# Side-chain changes in a minibinder for an ABC transporter ATPase

The target is an ABC transporter ATPase from Bacteroidota, or possibly one domain of it.

Target sequence: MDYKPLFADLNDASDVWVYVSTEPLSDDQSQALLRSLATFSEGWSSHGRAVHAGYQIIDSQILILGAWIDGGDISGCGIDKSLHLIDGFAATHGFSWLDALSVVYRNTSNQLKVVSRPAFRQLVRNQTVTAETIVLDPTLRVLSDIRAGMLEKPASESWHSMVFQIPQLTAI

Starting minibinder: SHELRRELRRVIEEVRRAMEEKGIPRRYPGFYKFTQQYVQLAEEILENSEEDQFSENIKKMFVRRAIHELAKLLRILRQ

This is the structural model for those sequences.
């Protein structure tokens, strides 16, 4: 996926939040989510300033929400409002968002896999997952990082390598 | 280095303290859960930075990034 053009109208320094659903969204769920985000973003403000928002669903499973405020940072209250919308949508439609530390990787068939941390440790131990395995990093918070392609990267370039003790590449 | 790990530990404590001082768990439970995920990741990075299998440069990179991300959250908490 080329993320370079993502949210073309937002400043590079925009905040982003990455959410991954437990299952791929249906087309109807995706359209309902986008409509809910459109309505929310029209009224989204922080400290009396309008929030300029972007949102996109990727692979029917990854929601990226972006926000820019001219001359300021989004407040904790403003962040909480967006999280309330996102969690409420999932509750209404009977699915769950993974927390930001849940493990999402691409298998050898390039399919997104969502696994628990214990299951991921087992995949590392049996060498199904290596330093070259592509992992998602939903902890990214800046649009420039997303545009630079850092959302999907080799595990060796992600916090996953340290947290799960993935052996590093020594020679290529 | 020991200095960077000490700084990361200090910032973790400051974020936790700021959340309690501002009543974040009660006032903004979504933001609290969001912030706690980054605190948990920082703690895991700190713990695993003691292991020998990573070069000192790699350890410093992840520790500095964790400090940077928590410092941004702390700035929001102190607004």
């Amino acid at each position: 996926m080329d993320y370079k053009p993502l949210f073309a109208d937002l400043n590079d320094a925009s905040d982003v939040w990455v959410y991954v659903s437990t299952e791929p969204l249906s087309d109807d769920q995706s359209q309902a989510l986008l409509r809910s985000l459109a309505t929310f973003s029209e009224g989204w403000s922080s400290h009396g300033r309008a929030v300029h928002a972007g949102y996109q669903i990727i692979d029917s499973q990854i929601l990226i929400l972006g926000a820019w405020i001219d001359g300021g940072d989004i407040s904790g209250c403003g962040i909480d409002k967006s999280l309330h919308l996102i969690d409420g949508f999932a509750a209404t439609h009977g699915f769950s968002w993974l927390d930001a530390l849940s493990v999402v990787y691409r298998n050898t068939s390039n399919q997104l896999k969502v696994v628990s941390r214990p299951a991921f440790r087992q995949l590392v131990r049996n060498q199904t997952v290596t330093a070259e395995t592509i992992v998602l990093d939903p902890t990214l918070r800046v649009l420039s990082d997303i545009r630079a392609g850092m959302l999907e990267k080799p595990a060796s370039e992600s916090w996953h390598s340290m947290v799960f003790q993935i052996p590093q590449l020594t020679a290529i | 280095s020991h200095e960077l790990r000490r700084e990361l530990r200090r910032v973790i404590e400051e974020v936790r303290r700021a959340m309690e001082e501002k009543g974040i768990p009660r006032r903004y439970p979504g933001f609290y859960k969001f912030t706690q995920q980054y605190v948990q990741l920082a703690e895991e990075i700190l713990e695993n930075s003691e292991e020998d299998q990573f070069s000192e440069n790699i350890k410093k990179m992840f520790v500095r990034r964790a400090i940077h991300e928590l410092a941004k959250l702390l700035r929001i908490l102190r607004q």

All structures and effects on binding described here come from computation, not experiment.

## Candidate 1

Together, F31H, Q53L and F54Y are predicted to be strongly deleterious. Binder Phe31 lies against target Gly76, Ile79 and Asp80, whereas the smaller, more polar histidine keeps only the backbone hydrogen bond to Asp80. In the binder's loop, Leu53 gives up glutamine's hydrogen bonds to target Gln165, while Tyr54 gains bonds to the backbone of target Ser161 and Ile166. The losses may outweigh the gains, and the starting design remains the current lead.

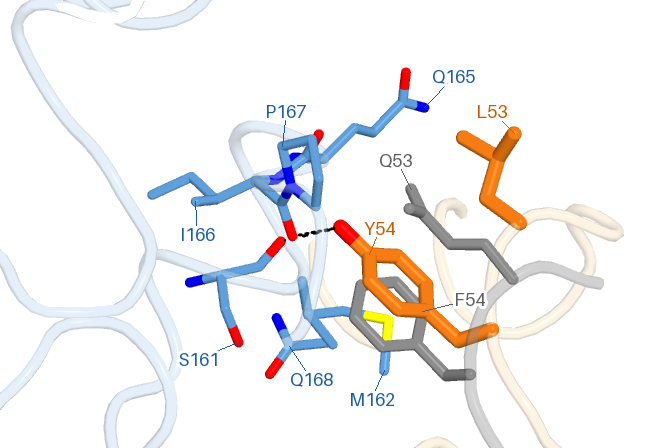
F54Y and Q53L near target Ser161, Met162, Gln165 and Ile166, with old side chains in gray, new ones in orange and target residues in blue. Here and below, any dashes link polar atoms that lie close in one sampled model; the discussion ignores those that don't recur across predictions.

## Candidate 2

The combination of F54W, F62L and Q79N is predicted to be neutral. Binder Trp54 covers the same target residues as phenylalanine: Ser161, Met162, Gln165 and Gln168. On helix 3, Leu62 loses target Ser158 but holds Trp159 and Met162, and binder position 79 stays peripheral. Preserving most of the nonpolar contact probably explains the tolerance. The current lead is unchanged.

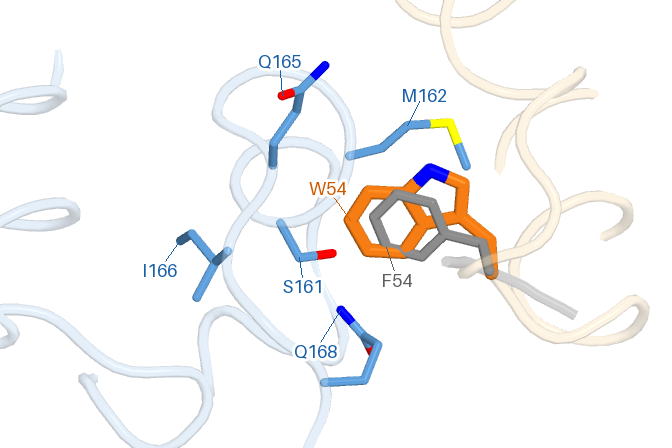
F54W beside target Ser161, Met162, Gln165 and Gln168.

## Candidate 3

With G30H and Y38D, both on helix 2, the binder is superior by the score. Binder Gly30 offers only a backbone hydrogen bond to target Asp80. Histidine retains it, lays its ring along target Asp80, Leu83, His84 and Asp87, and hydrogen bonds to Asp87. Binder Asp38 trades tyrosine's contacts with target Thr139 and Arg141 for a salt bridge to that arginine. Either the added surface or the charge pairing could be responsible. This becomes the current lead.

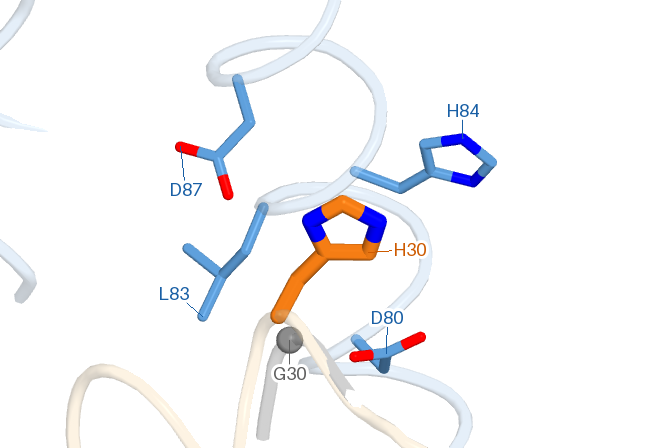
G30H beside target Asp80, Leu83, His84 and Asp87.

## Candidate 4

Adding R27Q, F34Y and Q53N gives a design that is inferior by the score. Binder positions 27 and 53 only graze the target before and after. Binder Phe34, however, nestles among target Trp17, Tyr19, Leu83 and Arg141, and tyrosine loses Trp17 and Arg141. Binder Gln37 also loses its hydrogen bond to Arg141. The extra hydroxyl may fit poorly here, and the changes are dropped.

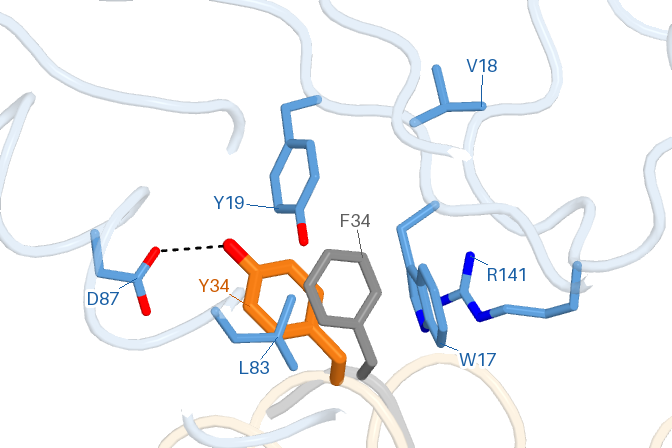
F34Y among target Trp17, Tyr19, Leu83 and Arg141.

## Candidate 5

F34Y, Q40Y and R75K are predicted to be highly deleterious as a set. This time binder Tyr34 keeps phenylalanine's neighbors and adds hydrogen bonds to target Arg141 and the Val18 backbone. Binder Tyr40 reaches target Ala100 and Leu101, and binder Lys75 preserves the salt bridge to target Asp73. Binder Arg65 slips off target Met150, but the contacts do not explain so large a decline. The current lead stays.

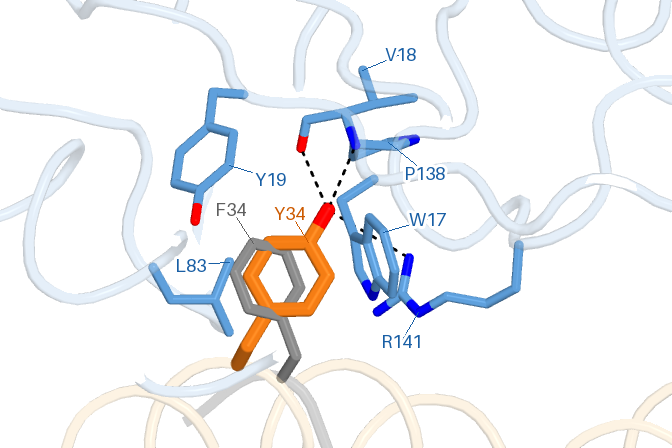
F34Y with target Trp17, Val18, Tyr19, Leu83 and Arg141.

## Candidate 6

Pairing E44S with R65P is predicted to be neutral. Binder Ser44 replaces a salt bridge to target Arg117 with a hydrogen bond and still touches target Val163. On helix 3, Pro65 abandons arginine's salt bridge to target Asp145 and its contact with Met150. Neither charge pair seems essential, perhaps because water competes well for such groups. The pair is not carried forward.

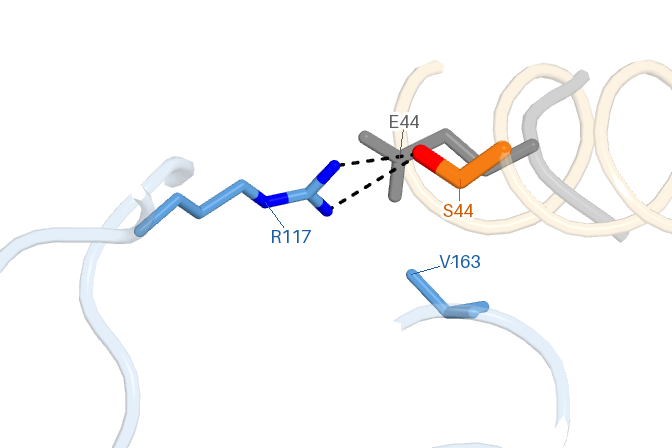
E44S next to target Arg117 and Val163.

## Candidate 7

A binder carrying L41G and Q53F is far inferior by the score. Binder Leu41 rests against target Thr139 and Trp159, and glycine leaves no lasting contact. Binder Phe53 meanwhile gains a surface along target Gln165, Ile166 and Pro167. Removing leucine is the likelier cause, since glycine both leaves a gap and tends to destabilize a helix. The current lead is retained.

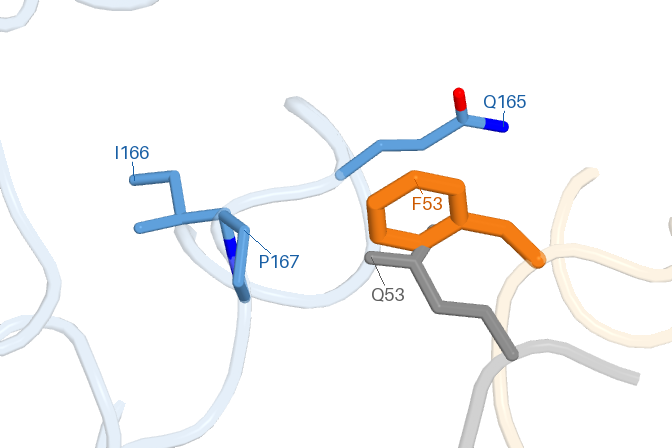
Q53F alongside target Gln165, Ile166 and Pro167.

## Candidate 8

The changes L41T and F54M are predicted to be strongly deleterious. Binder Thr41 still touches target Thr139 and Trp159, but it is shorter and more polar than leucine, and less suited to a helix. Binder Met54 keeps target Ser161 and Met162 while losing Gln168. Looser packing at either site could contribute, and neither change is kept.

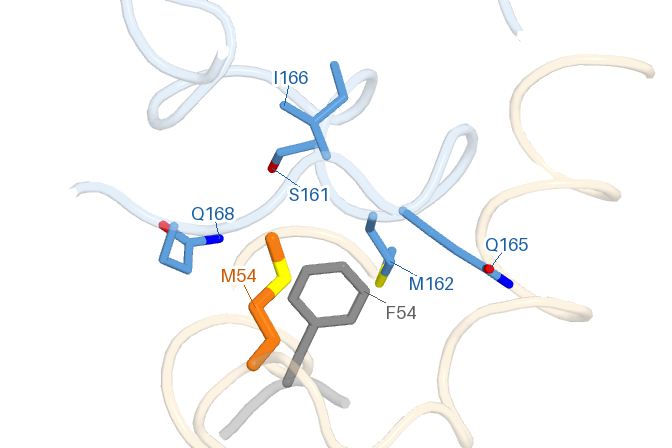
F54M near target Ser161, Met162 and Gln168.

## Candidate 9

Combining H30G, F31D and K33Y makes the design far inferior by the score. No reliable binding arrangement emerges, so the new contacts cannot be read. The changes remove the binder's His30 and Phe31 rings from the target helix bearing Asp80, along with binder Lys33's salt bridge to target Asp87. Binder Asp31 would also bring negative charge toward target Asp80, a plausible source of repulsion. The current lead stands.

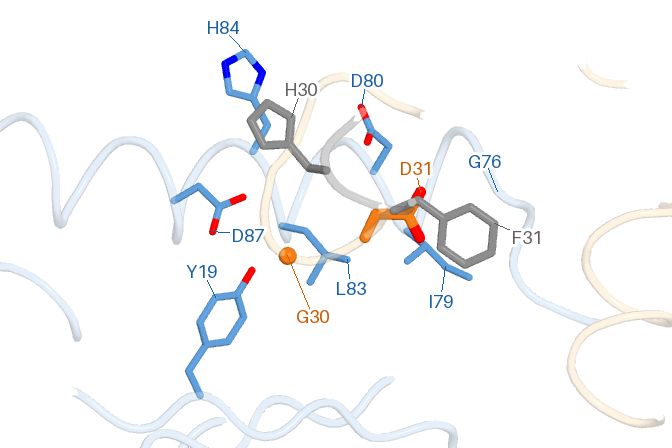
H30G and F31D laid onto the earlier design's pose, near target Ile79, Asp80, Leu83 and Asp87.

## Candidate 10

For P29R, F34D and E44Q, the predicted effect is highly deleterious. The binder sits differently on the target. Its Asp34 touches target Leu101 instead of Trp17, Tyr19, Leu83 and Arg141, while its Arg29 and Gln44 find no stable partner. Because losing the charge at position 44 is tolerated in candidate 6, placing a carboxylate in a largely nonpolar site is a more likely culprit. All are discarded.

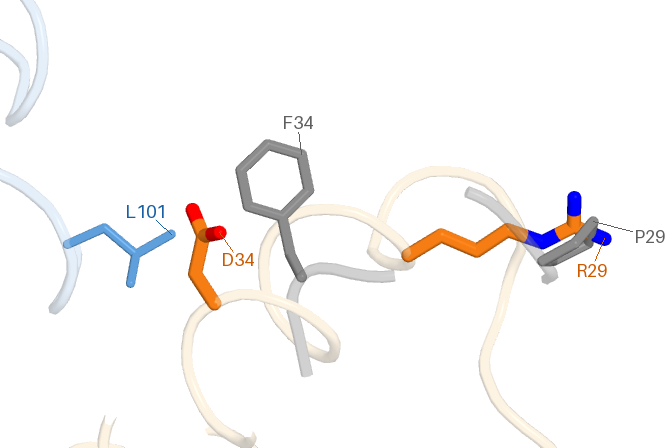
F34D and P29R, with the old binder laid onto the new pose and target Leu101 drawn.

## Candidate 11

F31S with E69V is predicted to be deleterious. Binder Ser31 adds a hydrogen bond to target Asp80 but loses the ring's contact with Gly76 and Ile79. Binder Val69 removes a negative charge from near target Asp145, which should be harmless or helpful electrostatically. The inference is that a small polar group substitutes poorly for Phe31. The current lead does not change.

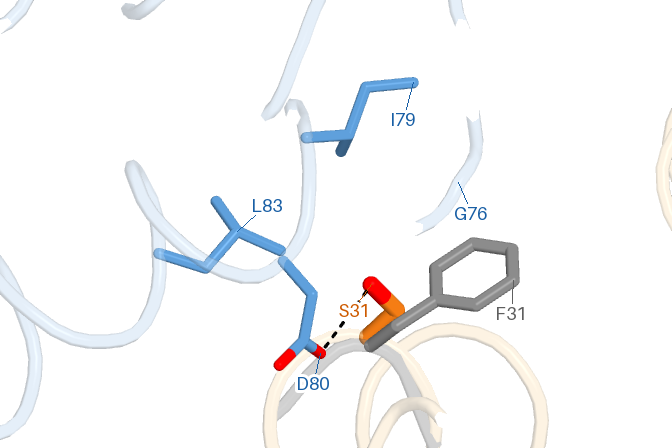
F31S near target Gly76, Ile79 and Asp80.

## Candidate 12

By the score, the candidate with F34Y, Q53L and R65E is far inferior. Binder Tyr34 hydrogen bonds to target Asp87 but loses Trp17 and Arg141. Binder Leu53 meets target Gln165, and binder Glu65 forfeits the salt bridge to target Asp145. Tyrosine at 34 recurs in inferior candidates with differing contacts, which casts suspicion on it without isolating it. The set is dropped.

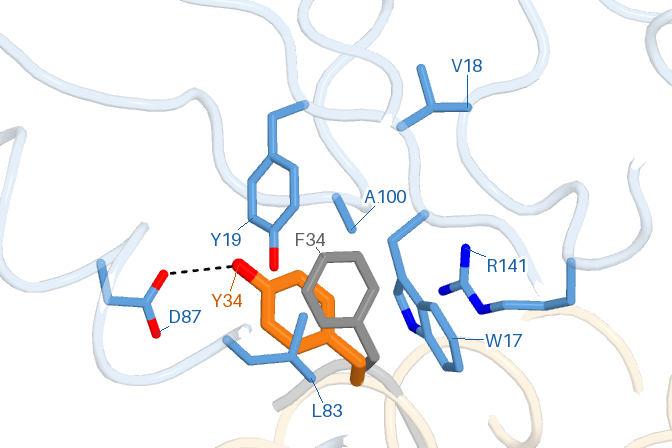
F34Y among target Trp17, Tyr19, Leu83, Asp87 and Arg141.

## Candidate 13

Y28F, N48A and Q53F are jointly predicted to be beneficial. Binder Phe28 keeps tyrosine's contacts with target Gly76, Cys77 and Asp80, and helix-friendly Ala48 still touches target Met162. Binder Phe53 extends along target Gln165, Ile166 and Pro167, where glutamine makes only glancing contact. That added surface is a plausible contributor, though the changes cannot be separated. Its presence here also points toward L41G as the problem in candidate 7. This is now the current lead.

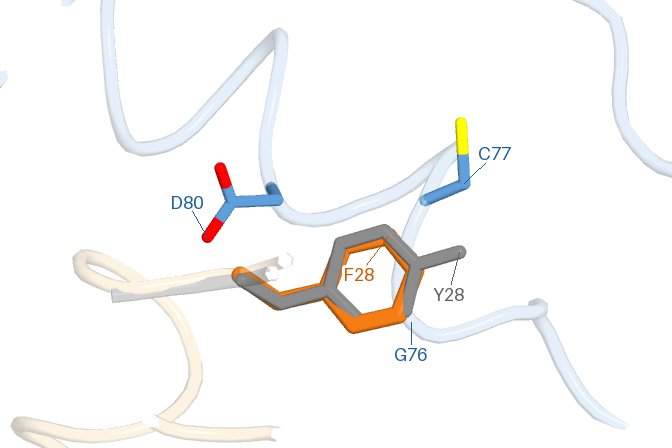
Y28F against target Gly76, Cys77 and Asp80.

## Candidate 14

The design with T35V, F54H and E56D is level with the current lead by the score. Binder positions 35 and 56 have no persistent target contact in either form. Binder His54 loses target Gln168 but stays against Ser161 and Met162 and hydrogen bonds to the Ser161 backbone, which may compensate. The changes are not adopted.

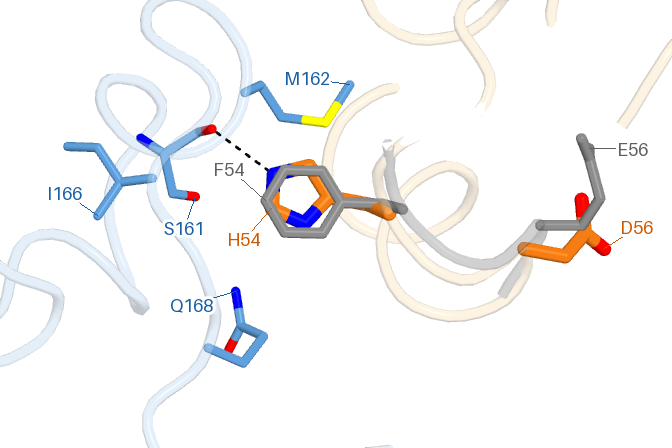
F54H and E56D, shown with target Ser161, Met162 and Gln168.

## Candidate 15

Introducing F34L and F54H is predicted to be neutral. Binder His54 behaves as in candidate 14. Binder Leu34 keeps target Leu83 and Arg141 but no longer reaches Trp17 or Tyr19. Nonpolar character may therefore matter more at position 34 than an aromatic ring does. The current lead keeps both phenylalanines.

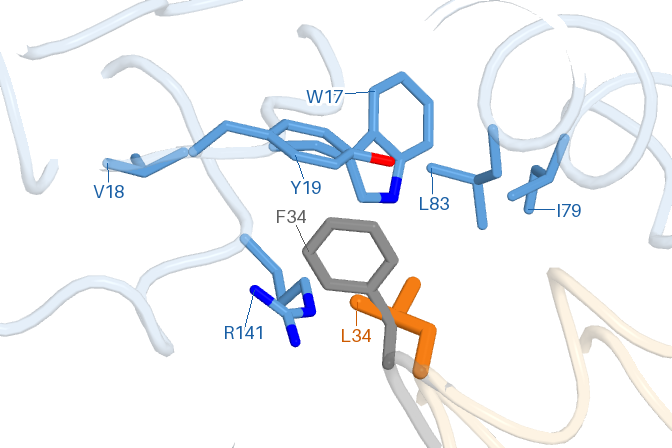
F34L among target Trp17, Tyr19, Leu83 and Arg141.

## Candidate 16

Q37S and L41G together are predicted to be strongly deleterious. Binder Ser37 touches target Ala100, losing glutamine's contact with Thr139 and hydrogen bond to Arg141. Binder Gly41 again vacates the space by target Thr139 and Trp159. Although binder Ile45 now meets Trp159, this apparently cannot make up for a thinned middle of helix 2. Neither change is retained.

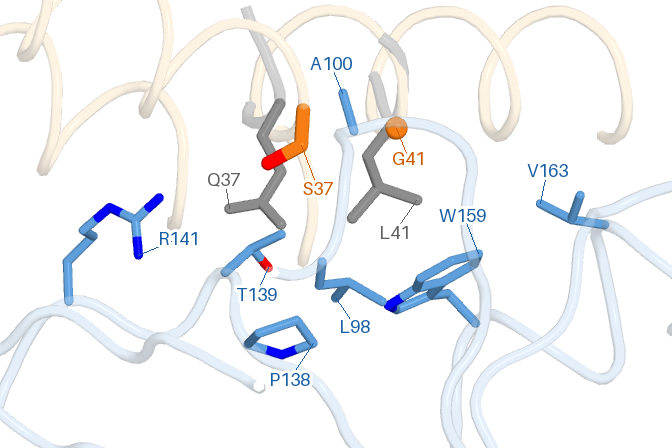
Q37S and L41G facing target Ala100, Thr139, Arg141 and Trp159.

## Candidate 17

With F31Q and K33L, the design is far inferior by the score. Binder Gln31 only brushes target Asp80 and Leu83, and binder Leu33 exchanges the salt bridge to target Asp87 for contact with Asp99 and Ala100. Binder Phe28 also leaves target Gly76 and Cys77, and binder His30 loses its backbone bond to Asp80. In the current lead, Phe31 contacts the target only through its backbone, so its ring may help by positioning its neighbors. The changes are discarded.

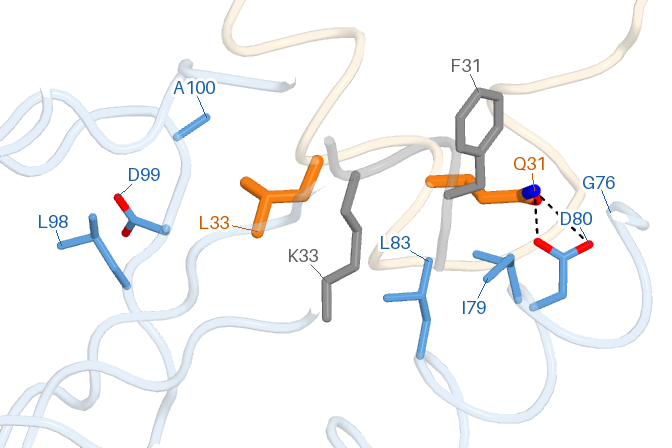
F31Q and K33L near target Asp80, Leu83, Asp99 and Ala100.

## The resulting design

The best design overall is candidate 13, which carries Y28F, G30H, Y38D, N48A and Q53F. It is far superior to the start by the score, and its interface is predicted with confidence.

Final sequence: SHELRRELRRVIEEVRRAMEEKGIPRRFPHFYKFTQQDVQLAEEILEASEEDFFSENIKKMFVRRAIHELAKLLRILRQ

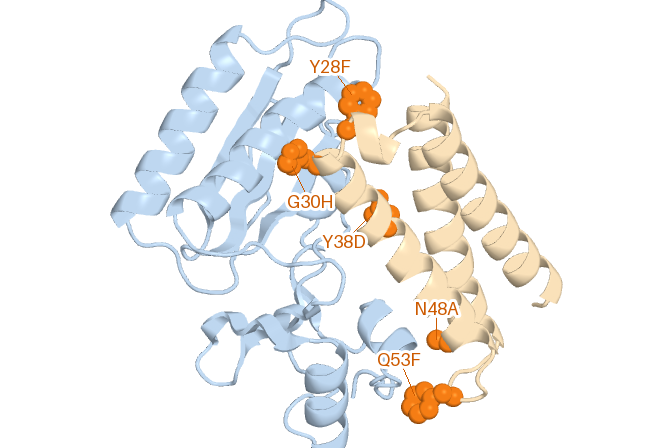
The whole final complex, with the target in pale blue, the binder in pale orange and side chains that differ from the start as orange spheres.

## What this target wants from a binder

Along the target helix from Gly76 to Asp87, the predictions favor rings at binder positions 28, 30 and 31: phenylalanine, a hydrogen-bonding histidine and another phenylalanine. Binder Lys33 complements target Asp87. In the center, they favor nonpolar phenylalanine or leucine at binder position 34, Gln37 and Asp38 facing target Arg141, and Leu41 against target Thr139 and Trp159.

Around target Met162 to Gln168, the favored binder has Ala48, Phe53 and a ring at 54, where phenylalanine, tryptophan and histidine all appear acceptable. Binder position 62 takes phenylalanine or leucine, and the charges at 44 and 65 seem dispensable.

The predictions disfavor polar replacements for binder Phe31, tyrosine or aspartate at 34, and glycine or threonine at 41. These patterns are inferred from grouped changes, but they suggest that an extra hydrogen bond seldom repays the loss of a well-fitted nonpolar side chain.